# Editing a nanobody against a T9SS type A sorting domain-containing protein

The target is a T9SS type A sorting domain-containing protein from the Bacteroidota/Chlorobiota group.

Target sequence: MRICCGQNPSPLSIYPNPADDAITVRGMEPGTVYHVVDILGQVVRTLLPDTPELKFSLMDLPPGVYTLVSPQHRTQFIRR

Starting nanobody, numbered sequentially along its chain: EVQLVESGGGLVQAGGSLRLSCVASGIISSLTAMAWYRQPPGNERDWVATISGSSPHYADSVKGRFTVSRDNAKNTLYLQMNSLEPEDTATYYCWDILRQIWGQGTLVTVSS

Computed backbone of the complex, before any changes:
């Protein structure tokens, strides 16, 4: 179920943070679904990366705090 | 403090149907994203479906056969599984995406 103690997944790298119009994510697990959620818990993006690195646009998102989430990874970023 | 409990799993013949339920002990709002995952025997946990608001999303392997829904009055998430195949055999888990809370799982076995 959960990854056992002493074997943590590598953290995601997100830049820039804060971001303006786009963001790059490194360390994603290809074939794994990632969700971007807002502070209310609403999914605003669903990502299915083919590679460990993905760049995507933030231009249709309002400024605020967002969380990129999968079962193994969770990291926040700020959209300016 | 939200706890999730899945039920409805069991043994079913190929081509059959099951409906899984996931009951939350706390409040699940219509805005809270929830997901179903499954873990086939000897394999890693795979994404099945997600619902956020009224918007469902599905893995390609289950599109057209599975339907995720929720009943906010009952704090319950559902997975309707139709046209089941032996490859659907797995323990099914519900997951509260924002709170990062998993249920205990319910076993589905599909025999030919």
């Amino acid at each position: 179920m959960r990854i056992c103690c002493g074997q943590n997944p590598s953290p995601l790298s997100i830049y820039p943070n804060p971001a303006d119009d786009a963001i790059t994510v490194r360390g994603m697990e290809p074939g794994t679904v990632y969700h971007v959620v807002d502070i209310l818990g609403q999914v605003v993006r669903t990502l299915l990366p083919d590679t460990p690195e993905l760049k995507f646009s933030l231009m249709d998102l309002p400024p605020g705090v967002y969380t990129l989430v999968s079962p193994q990874h969770r990291t926040q970023f700020i959209r300016r | 403090e939200v706890q999730l409990v899945e039920s409805g799993g069991g043994l079913v013949q190929a081509g059959g149907s099951l409906r899984l339920s996931c009951v939350a002990s706390g409040i699940i709002s219509s805005l809270t994203a929830m997901a179903w995952y499954r873990q086939p025997p000897g394999n890693e946990r795979d994404w099945v479906a997600t619902i956020s608001g009224s918007s469902p999303h599905y893995a390609d392997s289950v599109k057209g056969r599975f339907t995720v829904s929720r009943d906010n009055a009952k704090n319950t998430l559902y997975l309707q599984m139709n046209s089941l195949e032996p490859e659907d055999t797995a323990t099914y888990y519900c997951w509260d995406i924002l709170r990062q809370i998993w249920g205990q799982g319910t076993l589905v076995t599909v025999s030919s």

Every structure and binding outcome here is a computer prediction, not a measurement.

## Step 1: A33S

The binder's Ala33, in CDR1, forms a backbone-to-backbone hydrogen bond with target Gly41. What does adding a hydroxyl do?

Prediction: The edit is neutral in the model, and the parent stays. Ser33 hydrogen-bonds to the backbone of target Gly41 and Val43, with no net benefit.

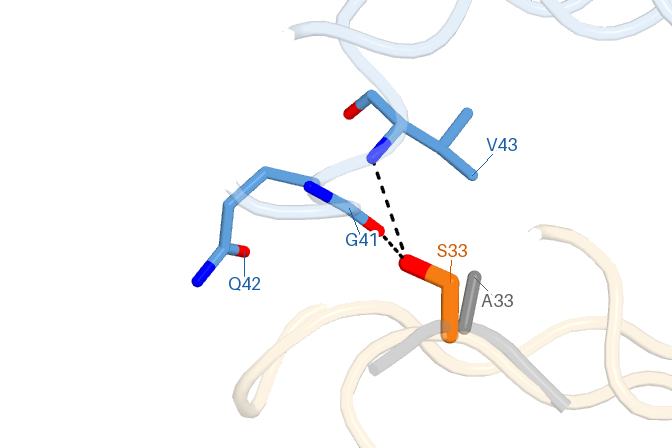
A33S beside target Gly41, Gln42 and Val43, with the old side chain gray, the new one orange and target residues blue. Only one of the repeated predictions is pictured each time, with dashes for its possible hydrogen bonds; the discussion ignores those that don't recur across predictions.

## Step 2: A33L

Ala33 meets target Gly41 through its backbone. How does a larger hydrophobic side chain fare?

Prediction: The modelled interface is about as good as before, and alanine stays. Leu33 reaches target Val37, while contacts elsewhere come and go, perhaps cancelling out.

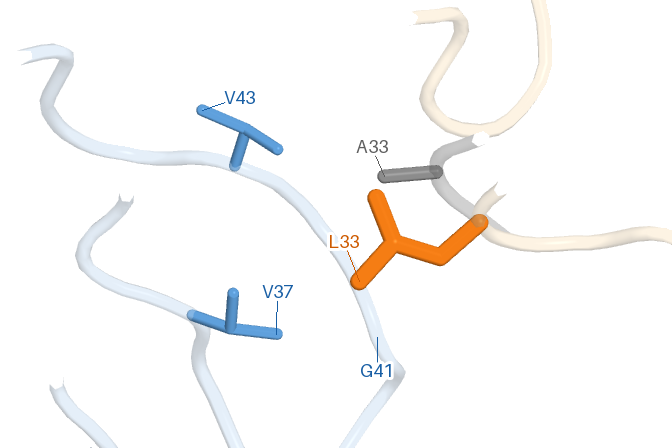
A33L with target Val37, Gly41 and Val43.

## Step 3: I97Y

In CDR3, Ile97 rests against the target's strand residues His35 and Val69. What happens with tyrosine?

Prediction: This is predicted to be strongly deleterious, and is dropped. The nanobody can no longer be placed reliably, possibly because the ring lacks room.

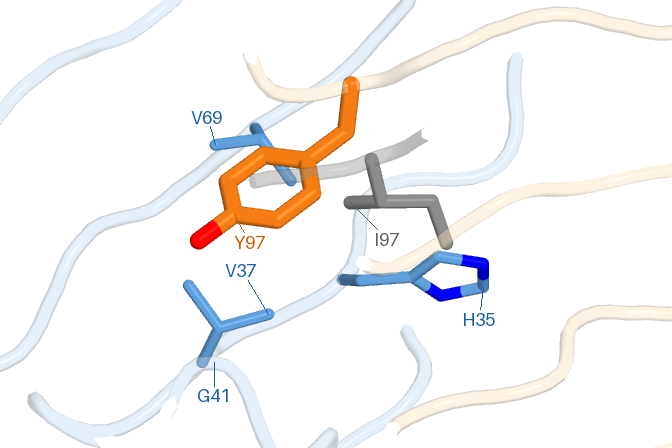
I97Y with target His35, Val37, Gly41 and Val69.

## Step 4: S52F

Ser52, in CDR2, touches target Val43 and hydrogen-bonds to its backbone. What if it becomes phenylalanine?

Prediction: The modelled interface deteriorates sharply, so serine stays. No dependable binding arrangement emerges, and both the added bulk and the missing hydroxyl are plausible causes.

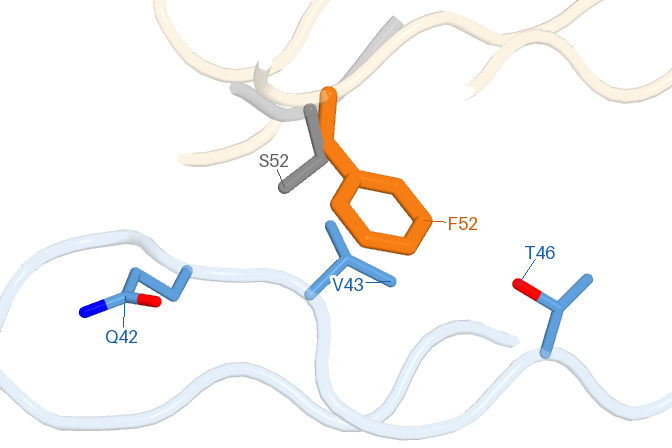
S52F with target Gln42, Val43 and Thr46.

## Step 5: L31S and T50I

The binder's Leu31 grazes target Leu40, Gly41 and Gln42, while its Thr50 touches and hydrogen-bonds to target His35. How do serine at 31 and isoleucine at 50 compare?

Prediction: The pair is predicted to be deleterious and is discarded. Ser31 meets target Gln42, and Ile50 contacts target His35 and Val43 without the hydrogen bond. That loss may matter, but neither edit is isolated.

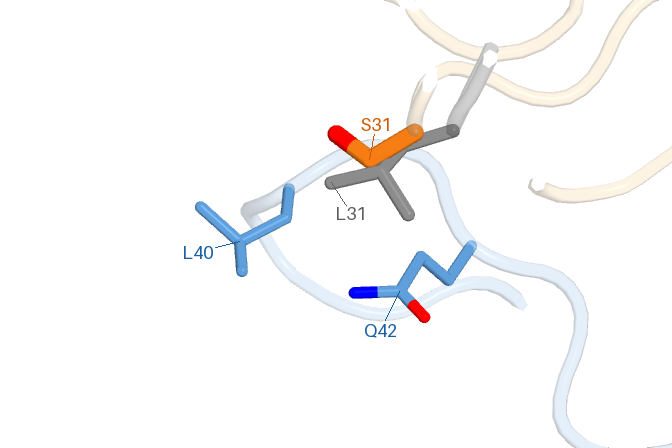
L31S with target Leu40 and Gln42.

## Step 6: I97T

Ile97 offers target His35 and Val69 a purely hydrocarbon surface. What about smaller, polar threonine?

Prediction: The modelled interface deteriorates, and the parent stands. Thr97 only brushes target Val37 and Gly41, suggesting that hydrophobic contact with target Val69 is valuable.

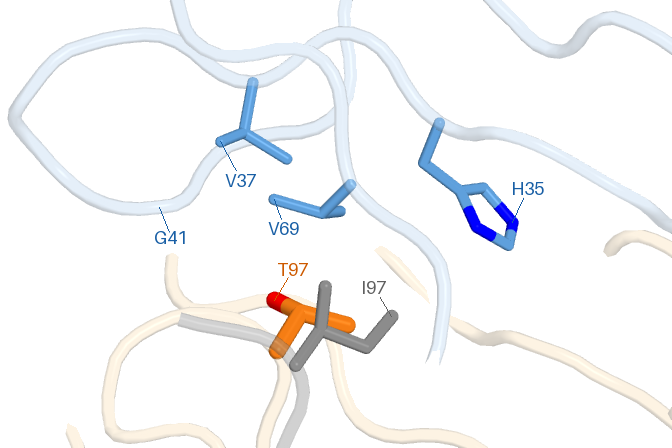
I97T with target His35, Val37, Gly41 and Val69.

## Step 7: I97V

Valine shortens Ile97, the neighbour of target His35 and Val69, by one carbon. What does that trim do?

Prediction: The modelled interface improves, making this the new parent. Val97 keeps the contact with target Val69. It resembles threonine in shape, so the site probably favors a side chain that is both compact and nonpolar.

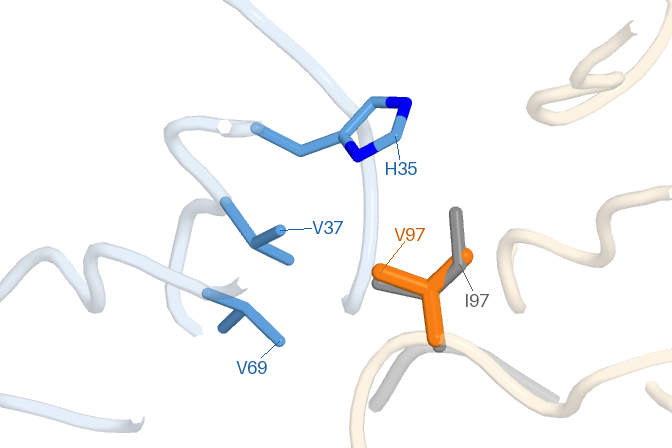
I97V with target His35, Val37 and Val69.

## Step 8: L31F and S52I

The parent's Leu31 now lies against target Leu40, and its Ser52 still bonds to the backbone of target Val43. What follows from phenylalanine at 31 and isoleucine at 52?

Prediction: Together they are predicted to be strongly deleterious, and neither is kept. The model finds no convincing placement. Losing Ser52 is a suspect, given step 4, but Phe31 could contribute.

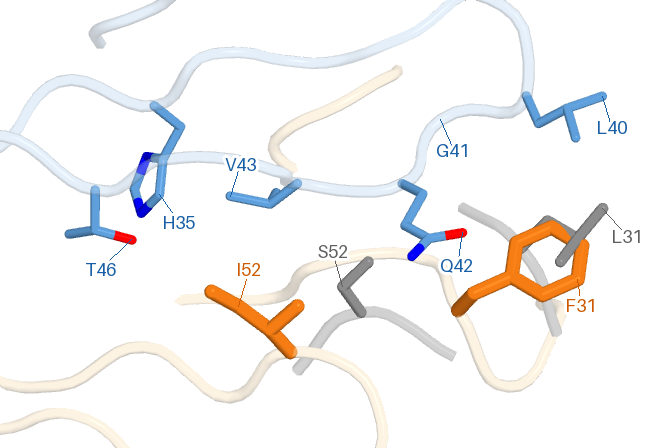
S52I and L31F with target His35, Leu40, Gly41, Gln42, Val43 and Thr46.

## Step 9: T50L

Thr50, in CDR2, hydrogen-bonds to target His35. How does leucine do in its place?

Prediction: The modelled interface deteriorates badly, so threonine remains. Leu50 touches target His35 and Val43 but cannot form the bond, and the binder's Trp95, Val97 and Gln100 all lose target Val69. The larger side chain may push CDR3 out of position.

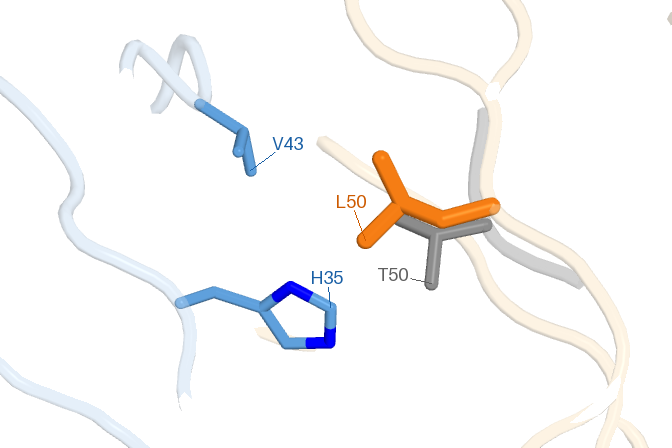
T50L with target His35 and Val43.

## Step 10: L31P and V97Y

The binder's Leu31 and Val97 contact target Leu40 and Val69, respectively. What do proline at 31 and tyrosine at 97 bring?

Prediction: The combination is strongly deleterious in the model and is set aside. No reliable complex is predicted. This echoes tyrosine alone in step 3, though proline's share is unknown.

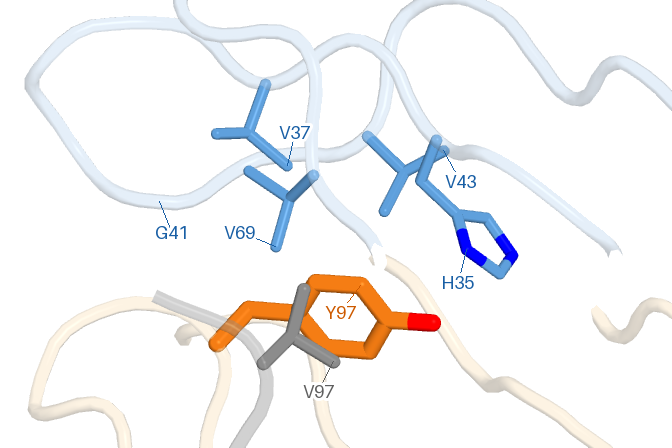
V97Y with target His35, Val37, Gly41, Val43 and Val69.

## Step 11: H57V

His57, in CDR2, makes only glancing contact with target Thr46. Does switching to valine matter?

Prediction: The edit is predicted to be beneficial and joins the parent. Val57 touches target Thr46 just as lightly, so the contacts do not explain the gain.

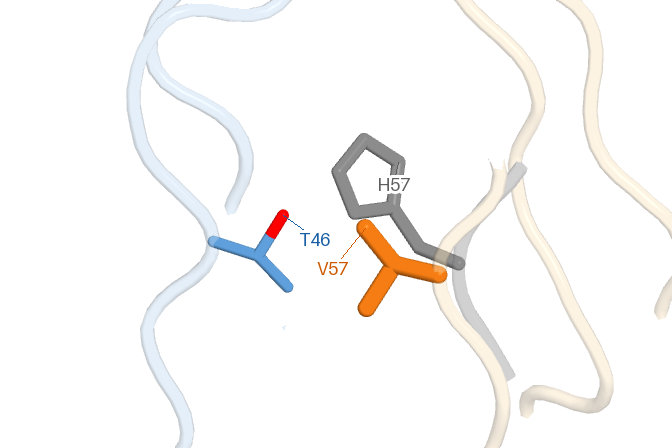
H57V with target Thr46.

## Step 12: S52N

Ser52 bonds to the backbone of target Val43. How does asparagine, also polar but larger, compare?

Prediction: A large deterioration of the modelled interface leaves the parent in place. Asn52 keeps that bond and touches target Gln42 and Val43, yet the binder's Trp95, Val97 and Gln100 lose target Val69. Hydrogen bonding alone seems insufficient here, and small size probably matters too.

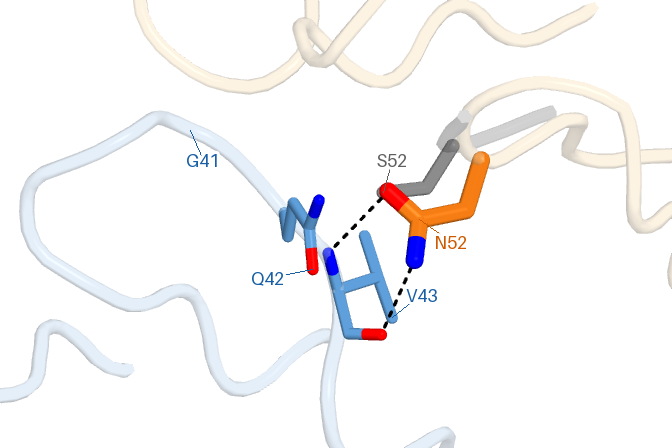
S52N with target Gly41, Gln42 and Val43.

## Step 13: S55G and P56T

Neither Ser55 nor Pro56, both in CDR2, has a lasting contact with the target. What happens when they become glycine and threonine?

Prediction: The modelled interface improves, and both edits are carried forward. Neither new residue steadily touches the target. However, binder Ser54 gains a hydrogen bond to the backbone of target Val43, and target His35 gains contact with binder Trp47 while losing it with Val97. A more flexible loop may settle better, though neither edit can be credited alone.

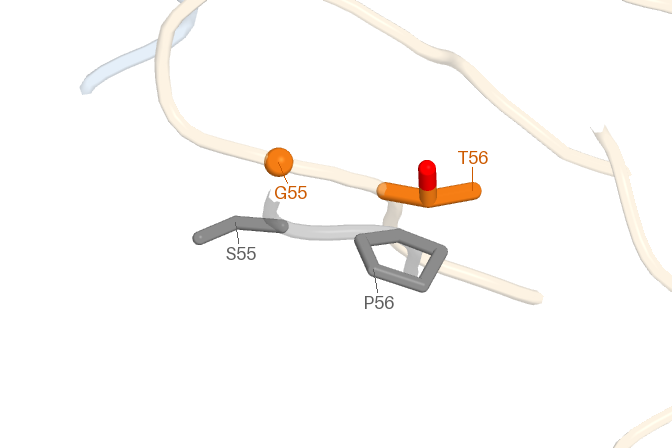
S55G and P56T, with no target residue close enough to be drawn.

## Step 14: G53I

The binder's Gly53 just skims target Gln42. What does an isoleucine side chain do here?

Prediction: It is predicted to be deleterious, so glycine stays. Ile53 rests against target Gln42, but binder Trp47 loses target His35 and binder Val97 loses target Val69. The added bulk may disturb more useful contacts.

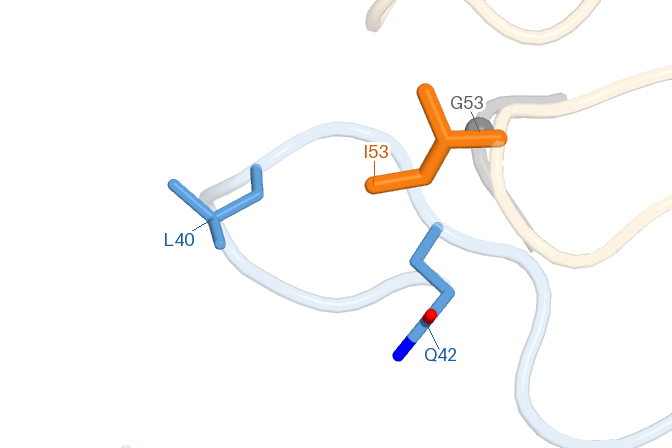
G53I with target Leu40 and Gln42.

## Step 15: V97I

Val97 sits against target Val69. With CDR2 now altered, how does the original isoleucine fare?

Prediction: The modelled interface deteriorates steeply, and valine is retained. Ile97 touches target His35 and Val69, but the binder's Trp47 and Leu98 lose target His35 and Thr67, respectively. Binder Gln100 also loses its bond to the backbone of target His73. One extra carbon appears enough to crowd the site.

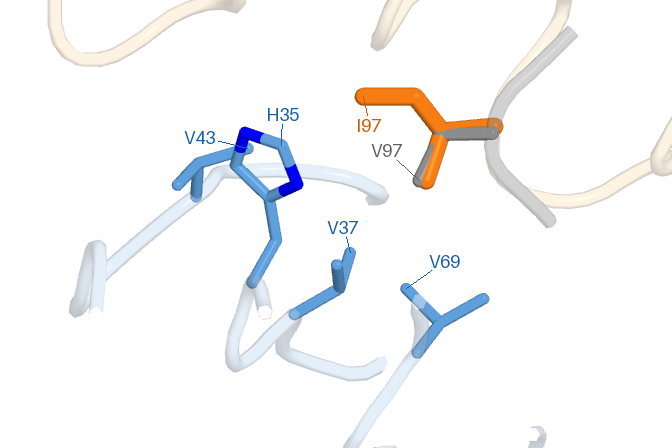
V97I with target His35, Val37, Val43 and Val69.

## Step 16: V97I and L98V

Val97 contacts target Val69, while its neighbour Leu98 lies against target Val37 and Thr67 and bonds through its backbone to target Arg74. What if they become isoleucine and valine, respectively?

Prediction: This pair is predicted to be strongly deleterious and is dropped. Ile97 meets target His35 and Val43, Val98 meets target Gly41, and binder Ser52 loses its bond to target Val43. Shortening residue 98 does not rescue Ile97, and its own effect is unresolved.

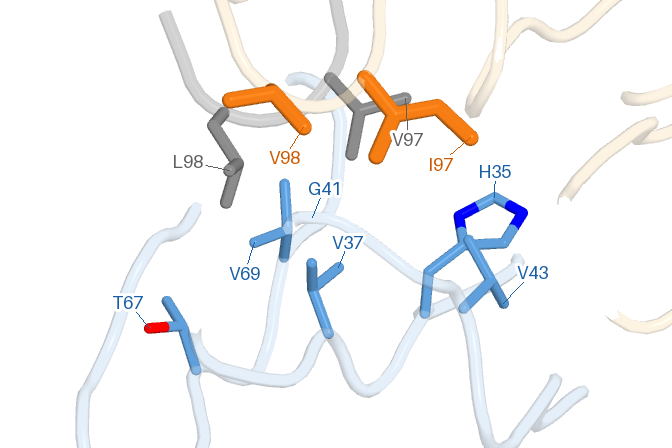
L98V and V97I with target His35, Val37, Gly41, Val43, Thr67 and Val69.

## Step 17: V97F

Val97 makes a nonpolar contact with target Val69. What about phenylalanine, a ring without tyrosine's hydroxyl?

Prediction: The modelled interface deteriorates greatly, so the parent holds. Phe97 reaches target His35 and Val69, but binder Ser52 loses its bond to target Val43 and binder Trp95 loses target Ser70. Despite new contacts elsewhere, bulk again seems to upset the fit.

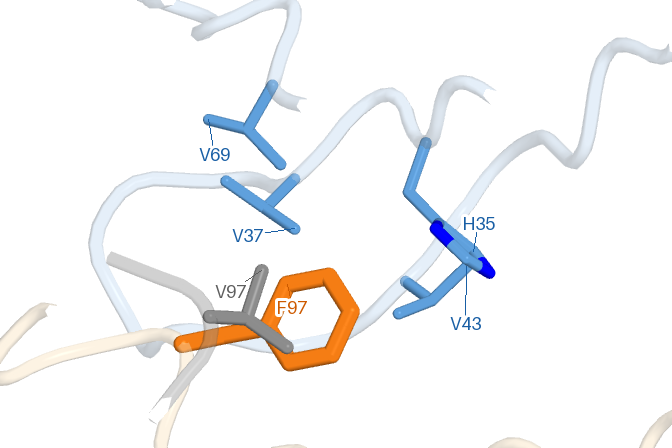
V97F with target His35, Val37, Val43 and Val69.

## Step 18: W95M

Trp95, in CDR3, leans on target Ser70 and Pro71. How does flexible methionine compare?

Prediction: The swap is predicted to be neutral, and tryptophan stays. Met95 retains only target Pro71, and binder Gln100 no longer lies against target Arg74. The aromatic ring appears dispensable.

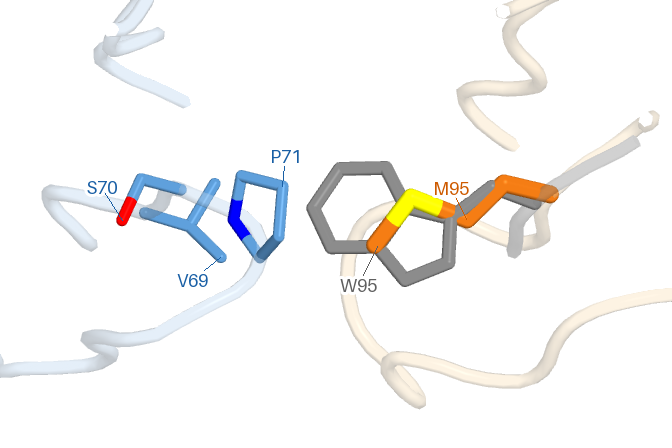
W95M with target Val69, Ser70 and Pro71.

## The final design: S55G, P56T, H57V and I97V

The best design is the parent from step 13. Its interface is modelled with confidence, and its predicted binding is far better than that of the start.

Final sequence: EVQLVESGGGLVQAGGSLRLSCVASGIISSLTAMAWYRQPPGNERDWVATISGSGTVYADSVKGRFTVSRDNAKNTLYLQMNSLEPEDTATYYCWDVLRQIWGQGTLVTVSS

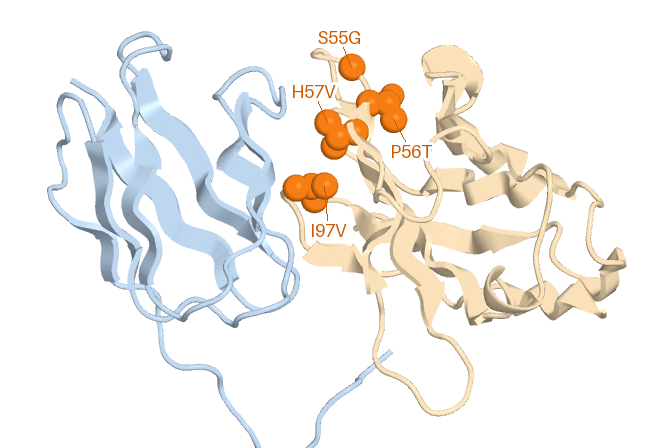
The final complex, with the target pale blue, the binder pale orange and side chains that differ from the start as orange spheres.

## What this target wants from a binder

In CDR3, the predictions favor compact, nonpolar Val97 against target Val69, while larger or more polar replacements fare worse. Beside it, Leu98 covers target Val37 and Thr67, and Gln100 hydrogen-bonds to the backbone of target Ser70 and His73. Target Pro71 is met by the binder's Tyr37, Trp95 and Trp102. Of these three, only position 95 is tested, and methionine serves about as well there.

In CDR2, they favor small hydroxyl-bearing side chains: Thr50 for target His35, and Ser52, joined by Ser54, for the backbone of target Val43. The loop does best with Gly53, the Gly55 and Thr56 pair, and Val57, although these make little direct contact. Framework Trp47 adds contact with target Val33, His35 and Thr46.

The predictions argue against extra bulk at binder positions 50, 52, 53 and 97, where a new local contact repeatedly comes with losses elsewhere in the interface.